# Swaps in a minibinder against the Fasciclin-1 FAS1 domain

The target is a FAS1 domain of Fasciclin-1, a neural cell adhesion protein from Drosophila melanogaster. The site spans helices, loops and strand residues, mixing aromatic and aliphatic side chains with charged ones.

Target sequence: YTTVLGKLESDPMMSDTYKMGKFSHFNDQLNNTQRRFTYFVPRDKGWQKTELDYPSAHKKLFMADFSYHSKSILERHLAISDKEYTMKDLVKFSQESGSVILPTFRDSLSIRVEEEAGRYVIIWNYKKINVYRPDVECTNGIIHVIDYPL

Starting 63-residue minibinder: MLSKEQIKKDLEEFKKNPKEDPELWAFLLKIYAQFASGGKFSIDPKDVKSVEDVEKIFEKLLQ

Modelled complex:
Amino acid sequence: YTTVLGKLESDPMMSDTYKMGKFSHFNDQLNNTQRRFTYFVPRDKGWQKTELDYPSAHKKLFMADFSYHSKSILERHLAISDKEYTMKDLVKFSQESGSVILPTFRDSLSIRVEEEAGRYVIIWNYKKINVYRPDVECTNGIIHVIDYPL
Amino acid sequence: MLSKEQIKKDLEEFKKNPKEDPELWAFLLKIYAQFASGGKFSIDPKDVKSVEDVEKIFEKLLQ
């Protein structure tokens, strides 16, 4: 296993998220082994869908001059706590409490996770976002690769 | 919920580069308003068409 940062750097399906985090310096925290991360990472095809829907925003989010915006977008994807959360954990807590409230750097992420026909779906702000590859284990956390940005 | 000081800081930082970009604001604000207000309201991205719309949203957040 590698750190969350090492996995982002090495996996080509997460290339755009890695670049956005690098230019904004968001990634600097992801090599820390004293924290447990749960990172919902949009795969590159998810950023391509964002480009179709928000072409001007997409262009700017990959420019260093907009690092505050990019960091703000990425922060809601990263839960930071004393443990990481598997998809089974998230489904269980969603069933028990209706939703899961995950701590992030400066605000909380409230989601519900369901299992539908052998796949996981994140429900956030009345949108359904498919989980492309759940439970990617890292030495300091877990990555869930998702189809579209939160 | 964010403090008023953090909301003011975020507005000033966000404004530094895209003054006339409603798409960037819409994408950014679709979750920000909900978190900043502690769940009191959220933003439909299609309702963000101008800088005036953004200013009204932040006025509500700062009340």

All structures and binding effects here are computational predictions, not measurements. Each mutant applies swaps to the current lead, initially the starting binder.

## Mutant 1: E13H/N17S/P18L/I31P

Binder E13 touches target Y68, N17 and P18 sit by target F66, and I31 meets target R76 and W124. Modeling suggests the mutant retains about the same affinity, so the lead stays.

S17 hydrogen-bonds to target H69, while L18 has no lasting contact. P31 keeps its predecessor's partners, although proline usually strains helices. Gains and losses may cancel.

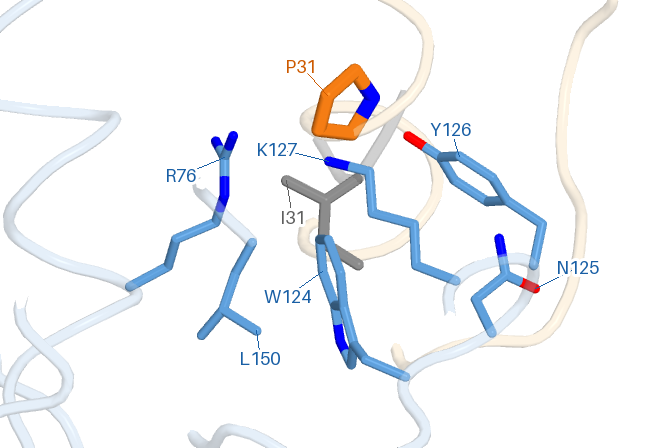
I31P, with the old side chain gray, the new one orange, and target residues including R76 and W124 blue. Each close-up shows one of several predicted models, with close polar atoms joined by dashes; the text goes by what most predictions agree on, which may be fewer bonds.

## Mutant 2: E13H/N17S/P18L/L24A

The same first three swaps now accompany one at binder L24, which rests against target A57, F66 and H69. The predicted change in binding is a decrease, and the mutant is dropped.

The binder shifts, placing A24 by target S56, A57 and K60. Lost leucine packing may be responsible, but mutant 1 also differs at position 31.

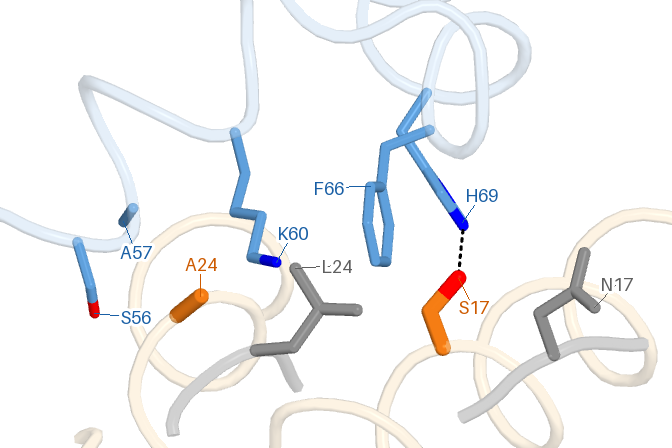
L24A and N17S near target A57, K60, F66 and H69, with the old binder overlaid on the new pose.

## Mutant 3: E13K/A33P/F35Y/V54I

Binder E13 contacts target Y68 and F35 contacts target D107 and S108, while A33 and V54 have no regular partners. This variant shows far poorer predicted binding and is discarded.

No reliable pose emerges. Proline may disrupt the binder's second helix, though mutant 1 tolerates one nearby.

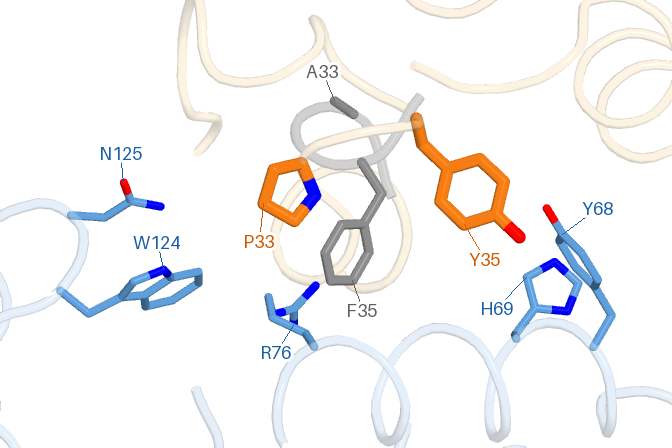
F35Y and A33P with target Y68, H69, R76 and W124, the old binder overlaid on the new pose.

## Mutant 4: E13K/L28F

Binder E13 lies against target Y68, and L28 against target I73. Evaluated computationally, the pair hurts binding badly, leaving the lead unchanged.

The binder cannot be placed with confidence. Phenylalanine might crowd the interface, or the charge reversal shared with mutant 3 might be costly.

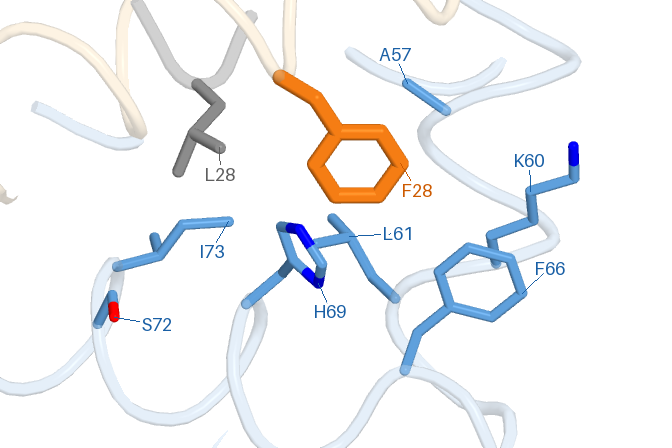
L28F among target L61, F66, H69 and I73.

## Mutant 5: N17T/E20K

In the binder's loop, N17 hydrogen-bonds to the backbone of target D65 and touches F66, while binder E20 has no stable partner. The computed verdict is sharply reduced binding, so neither swap is kept.

The pose is too uncertain for contacts to explain the loss.

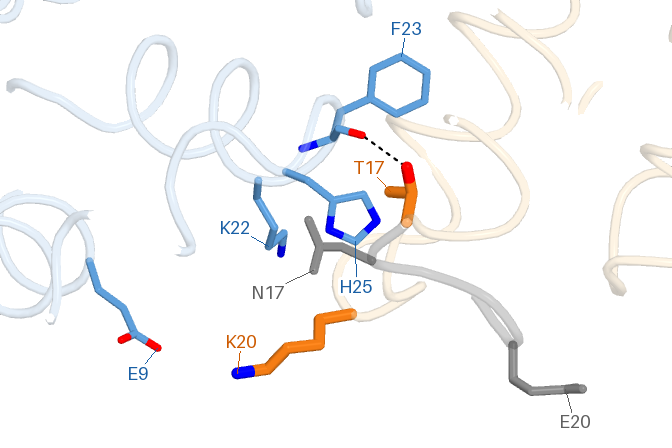
N17T and E20K with target E9, K22, F23 and H25, the old binder overlaid on the new pose.

## Mutant 6: K30F/F35R

Binder K30 sits near the like-charged target K127, and F35 against target D107 and S108. The swaps have a roughly neutral influence on predicted binding, and the lead stands.

F30 only grazes target N125. R35 forms salt bridges with target E75 and D107 but approaches target R106, whose positive charge may offset them.

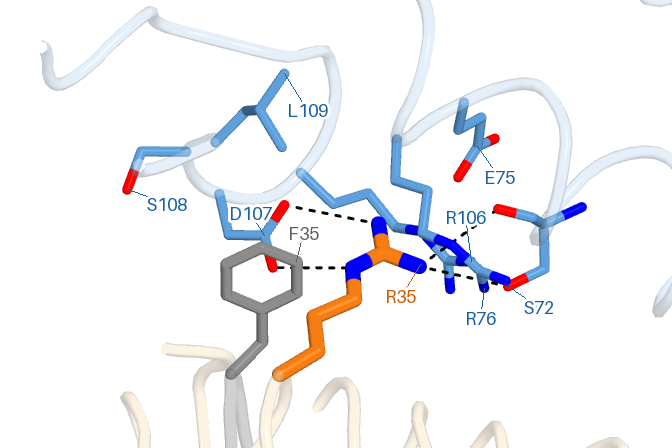
F35R beside target S72, E75, R106 and D107.

## Mutant 7: E13H/K30M

Here the swaps replace binder E13, on target Y68, and K30, near target K127. Modeling suggests the binder gains affinity, making this the current lead.

H13 retains target Y68, M30 meets target Y54, and a shifted pose brings binder W25 onto target Y68 and H69. Trading repulsion for flexible hydrophobic packing plausibly helps. However, neither swap is isolated, and mutant 6 removes the same charge without a net gain.

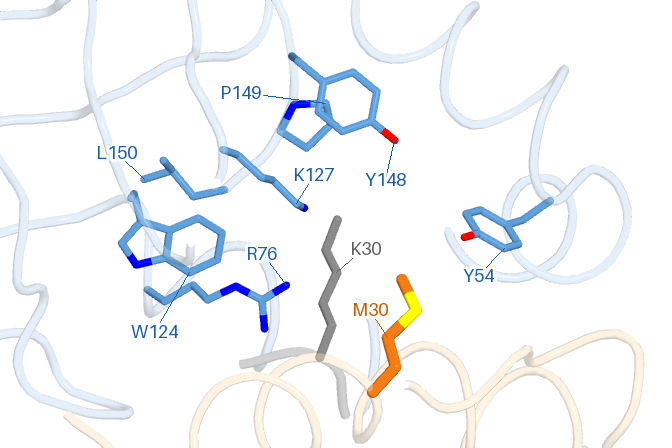
K30M with target Y54, W124 and K127.

## Mutant 8: N17T/F35Y

In the current lead, N17 has no persistent contact and F35 touches target N125. Predicted binding decreases, so the lead holds.

T17 hydrogen-bonds to target H69, and Y35 meets target R76 and W124. The pose moves, however, pulling binder L24 off target L61 and H69, and binder W25 off target Y68. Those losses may outweigh the gains.

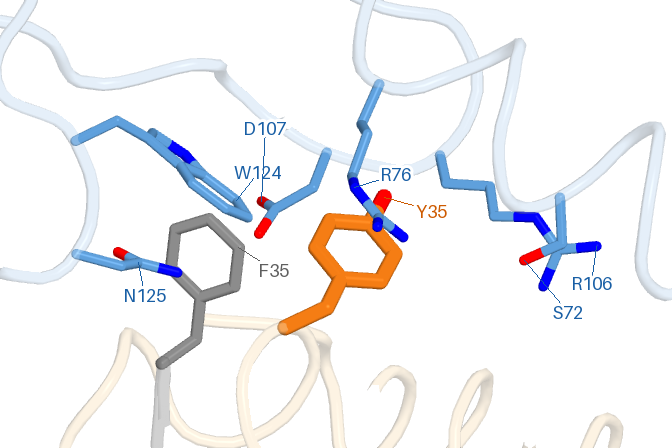
F35Y near target R76, W124 and N125, with the old binder overlaid on the new pose.

## Mutant 9: L2N/W25K

Binder L2 brushes target D107, while W25 lies against target Y68 and hydrogen-bonds to H69. The variant shows much poorer modeled binding and is set aside.

There is no dependable pose. Losing the tryptophan's aromatic packing is a plausible cause, though L2N may contribute.

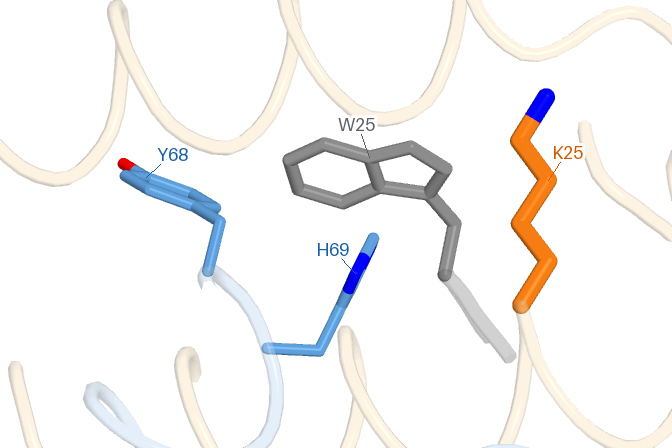
W25K beside target Y68 and H69.

## Mutant 10: N17T/L24A/I31M/F35Y

Mutant 8's pair returns with swaps at binder L24, which touches target A57, L61, F66 and H69, and binder I31, which touches target W124 and N125. In the prediction, the combination helps binding and becomes the current lead.

The binder repositions, with A24 against target A57 and K60, and M31 on target I73. T17 and Y35 find much the same partners as in mutant 8, while binder W25 loses its contacts.

Adding L24A/I31M therefore turns a predicted loss into a gain. Perhaps a small residue and a flexible one together let the helix settle differently. Context seems to matter, since L24A also appears in the poorer mutant 2.

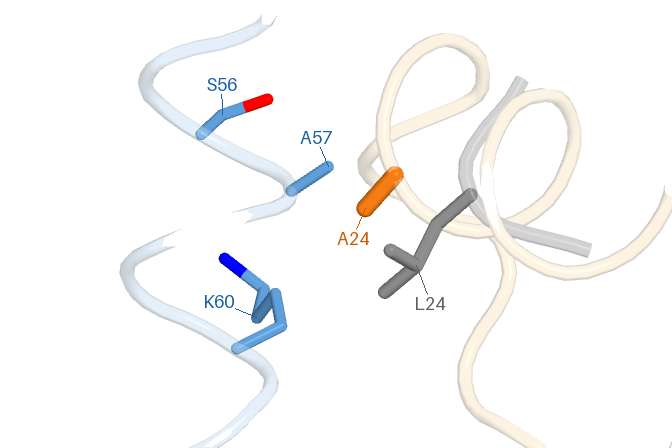
L24A near target S56, A57 and K60, with the old binder overlaid on the new pose.

## Mutant 11: W25V/S50T

Neither W25 nor S50 of the binder now contacts the target consistently. The computed verdict is slightly improved binding, and both swaps join the current lead.

The replacements make no lasting contacts either, so the interface offers no explanation for this small gain.

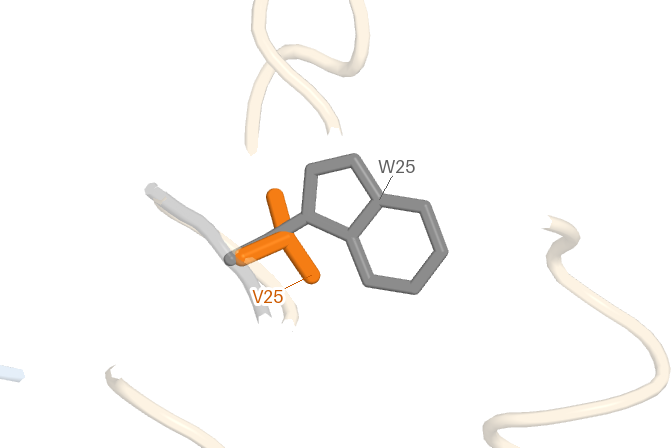
W25V, with no target residue close enough to draw.

## Mutant 12: L2Y/F14Q/T17I/P45L

Binder L2, F14 and P45 touch target D107, H69 and Y54 respectively, and binder T17 hydrogen-bonds to target H69. The set is predicted to strongly disfavor binding and is not kept.

No trustworthy pose results. Isoleucine lacks threonine's hydroxyl and glutamine lacks phenylalanine's ring, but any of the four swaps could be responsible.

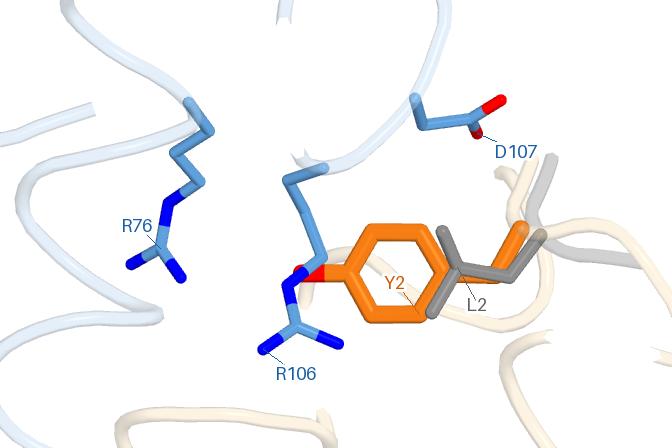
L2Y with target R76, R106 and D107.

## Mutant 13: P18F/Q34E/Y35K/G39S

Binder P18 touches target D65 and F66, and Q34 hydrogen-bonds to target N125 while resting on W124 and K127. Binder Y35 lies on target R76 and W124, and G39 skims target N125 and Y126. Modeling suggests a large loss of affinity, so the lead stays.

E34 and K35 form salt bridges with target K127 and D107 respectively, and S39 hydrogen-bonds to target N125. However, F18 disengages, positions 34 and 35 leave target W124, and binder D21 loses its salt bridge to target K60. The new charge pairs probably cannot repay these losses.

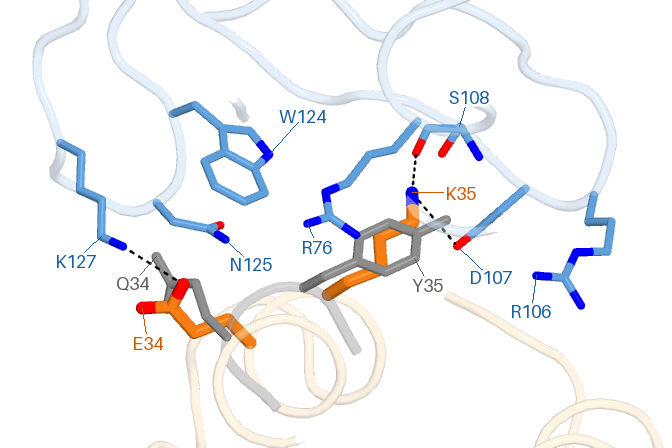
Y35K and Q34E among target R76, D107, W124 and K127.

## Mutant 14: K9E/E20K

Binder K9 just grazes target Y68, and E20 has no settled partner. Predicted binding is essentially unchanged, and the swaps are not adopted.

E9 remains marginal. K20 gains a salt bridge to target D65 as binder P18 loses contact with that residue, possibly an even trade.

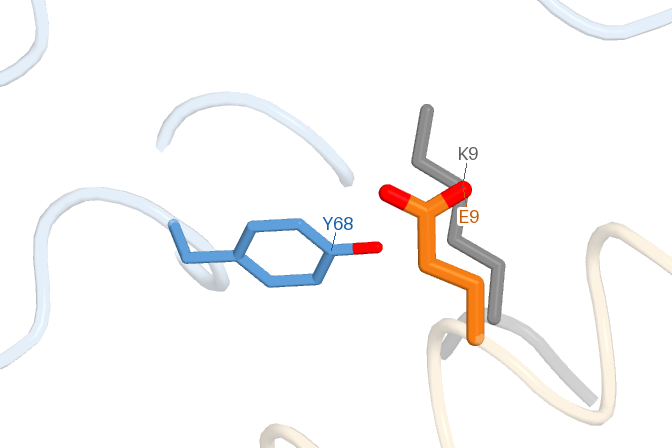
K9E beside target Y68.

## The resulting design: E13H/N17T/L24A/W25V/K30M/I31M/F35Y/S50T

The best design is mutant 11, which inherits the swaps of mutants 7 and 10. Its predicted binding is far better than the start's, though confidence in the interface is only moderate.

Final sequence: MLSKEQIKKDLEHFKKTPKEDPEAVAFLLMMYAQYASGGKFSIDPKDVKTVEDVEKIFEKLLQ

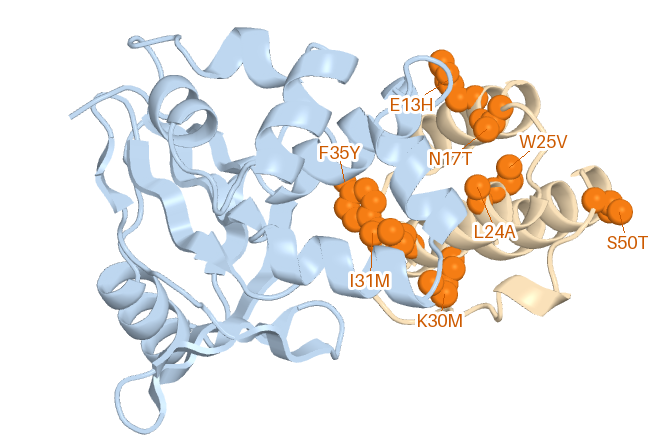
The whole final complex, with the target pale blue, the binder pale orange and the changed side chains as orange spheres.

## What this target wants

The predictions favor a largely hydrophobic face on the binder's second helix: small A24 on target A57, F27 and M30 on target Y54, L28 on target F66 and H69, and flexible M31 on target I73. Further along, neutral, polar Q34 and aromatic Y35 cover target W124 and its neighbors.

Polar contacts complete the modeled interface. Binder D10 and D21 pair with target R106 and K60 respectively, and T17 hydrogen-bonds to target H69. The rings of binder H13, F14 and P18 rest on target Y68, H69 and F66.

The predictions disfavor sets that trade packing around target W124 for salt bridges, or that strip an engaged aromatic from target H69. Both mutants containing E13K also fare badly. Because every swap comes in a group, these preferences apply to combinations, and a residue's value can change when the pose shifts.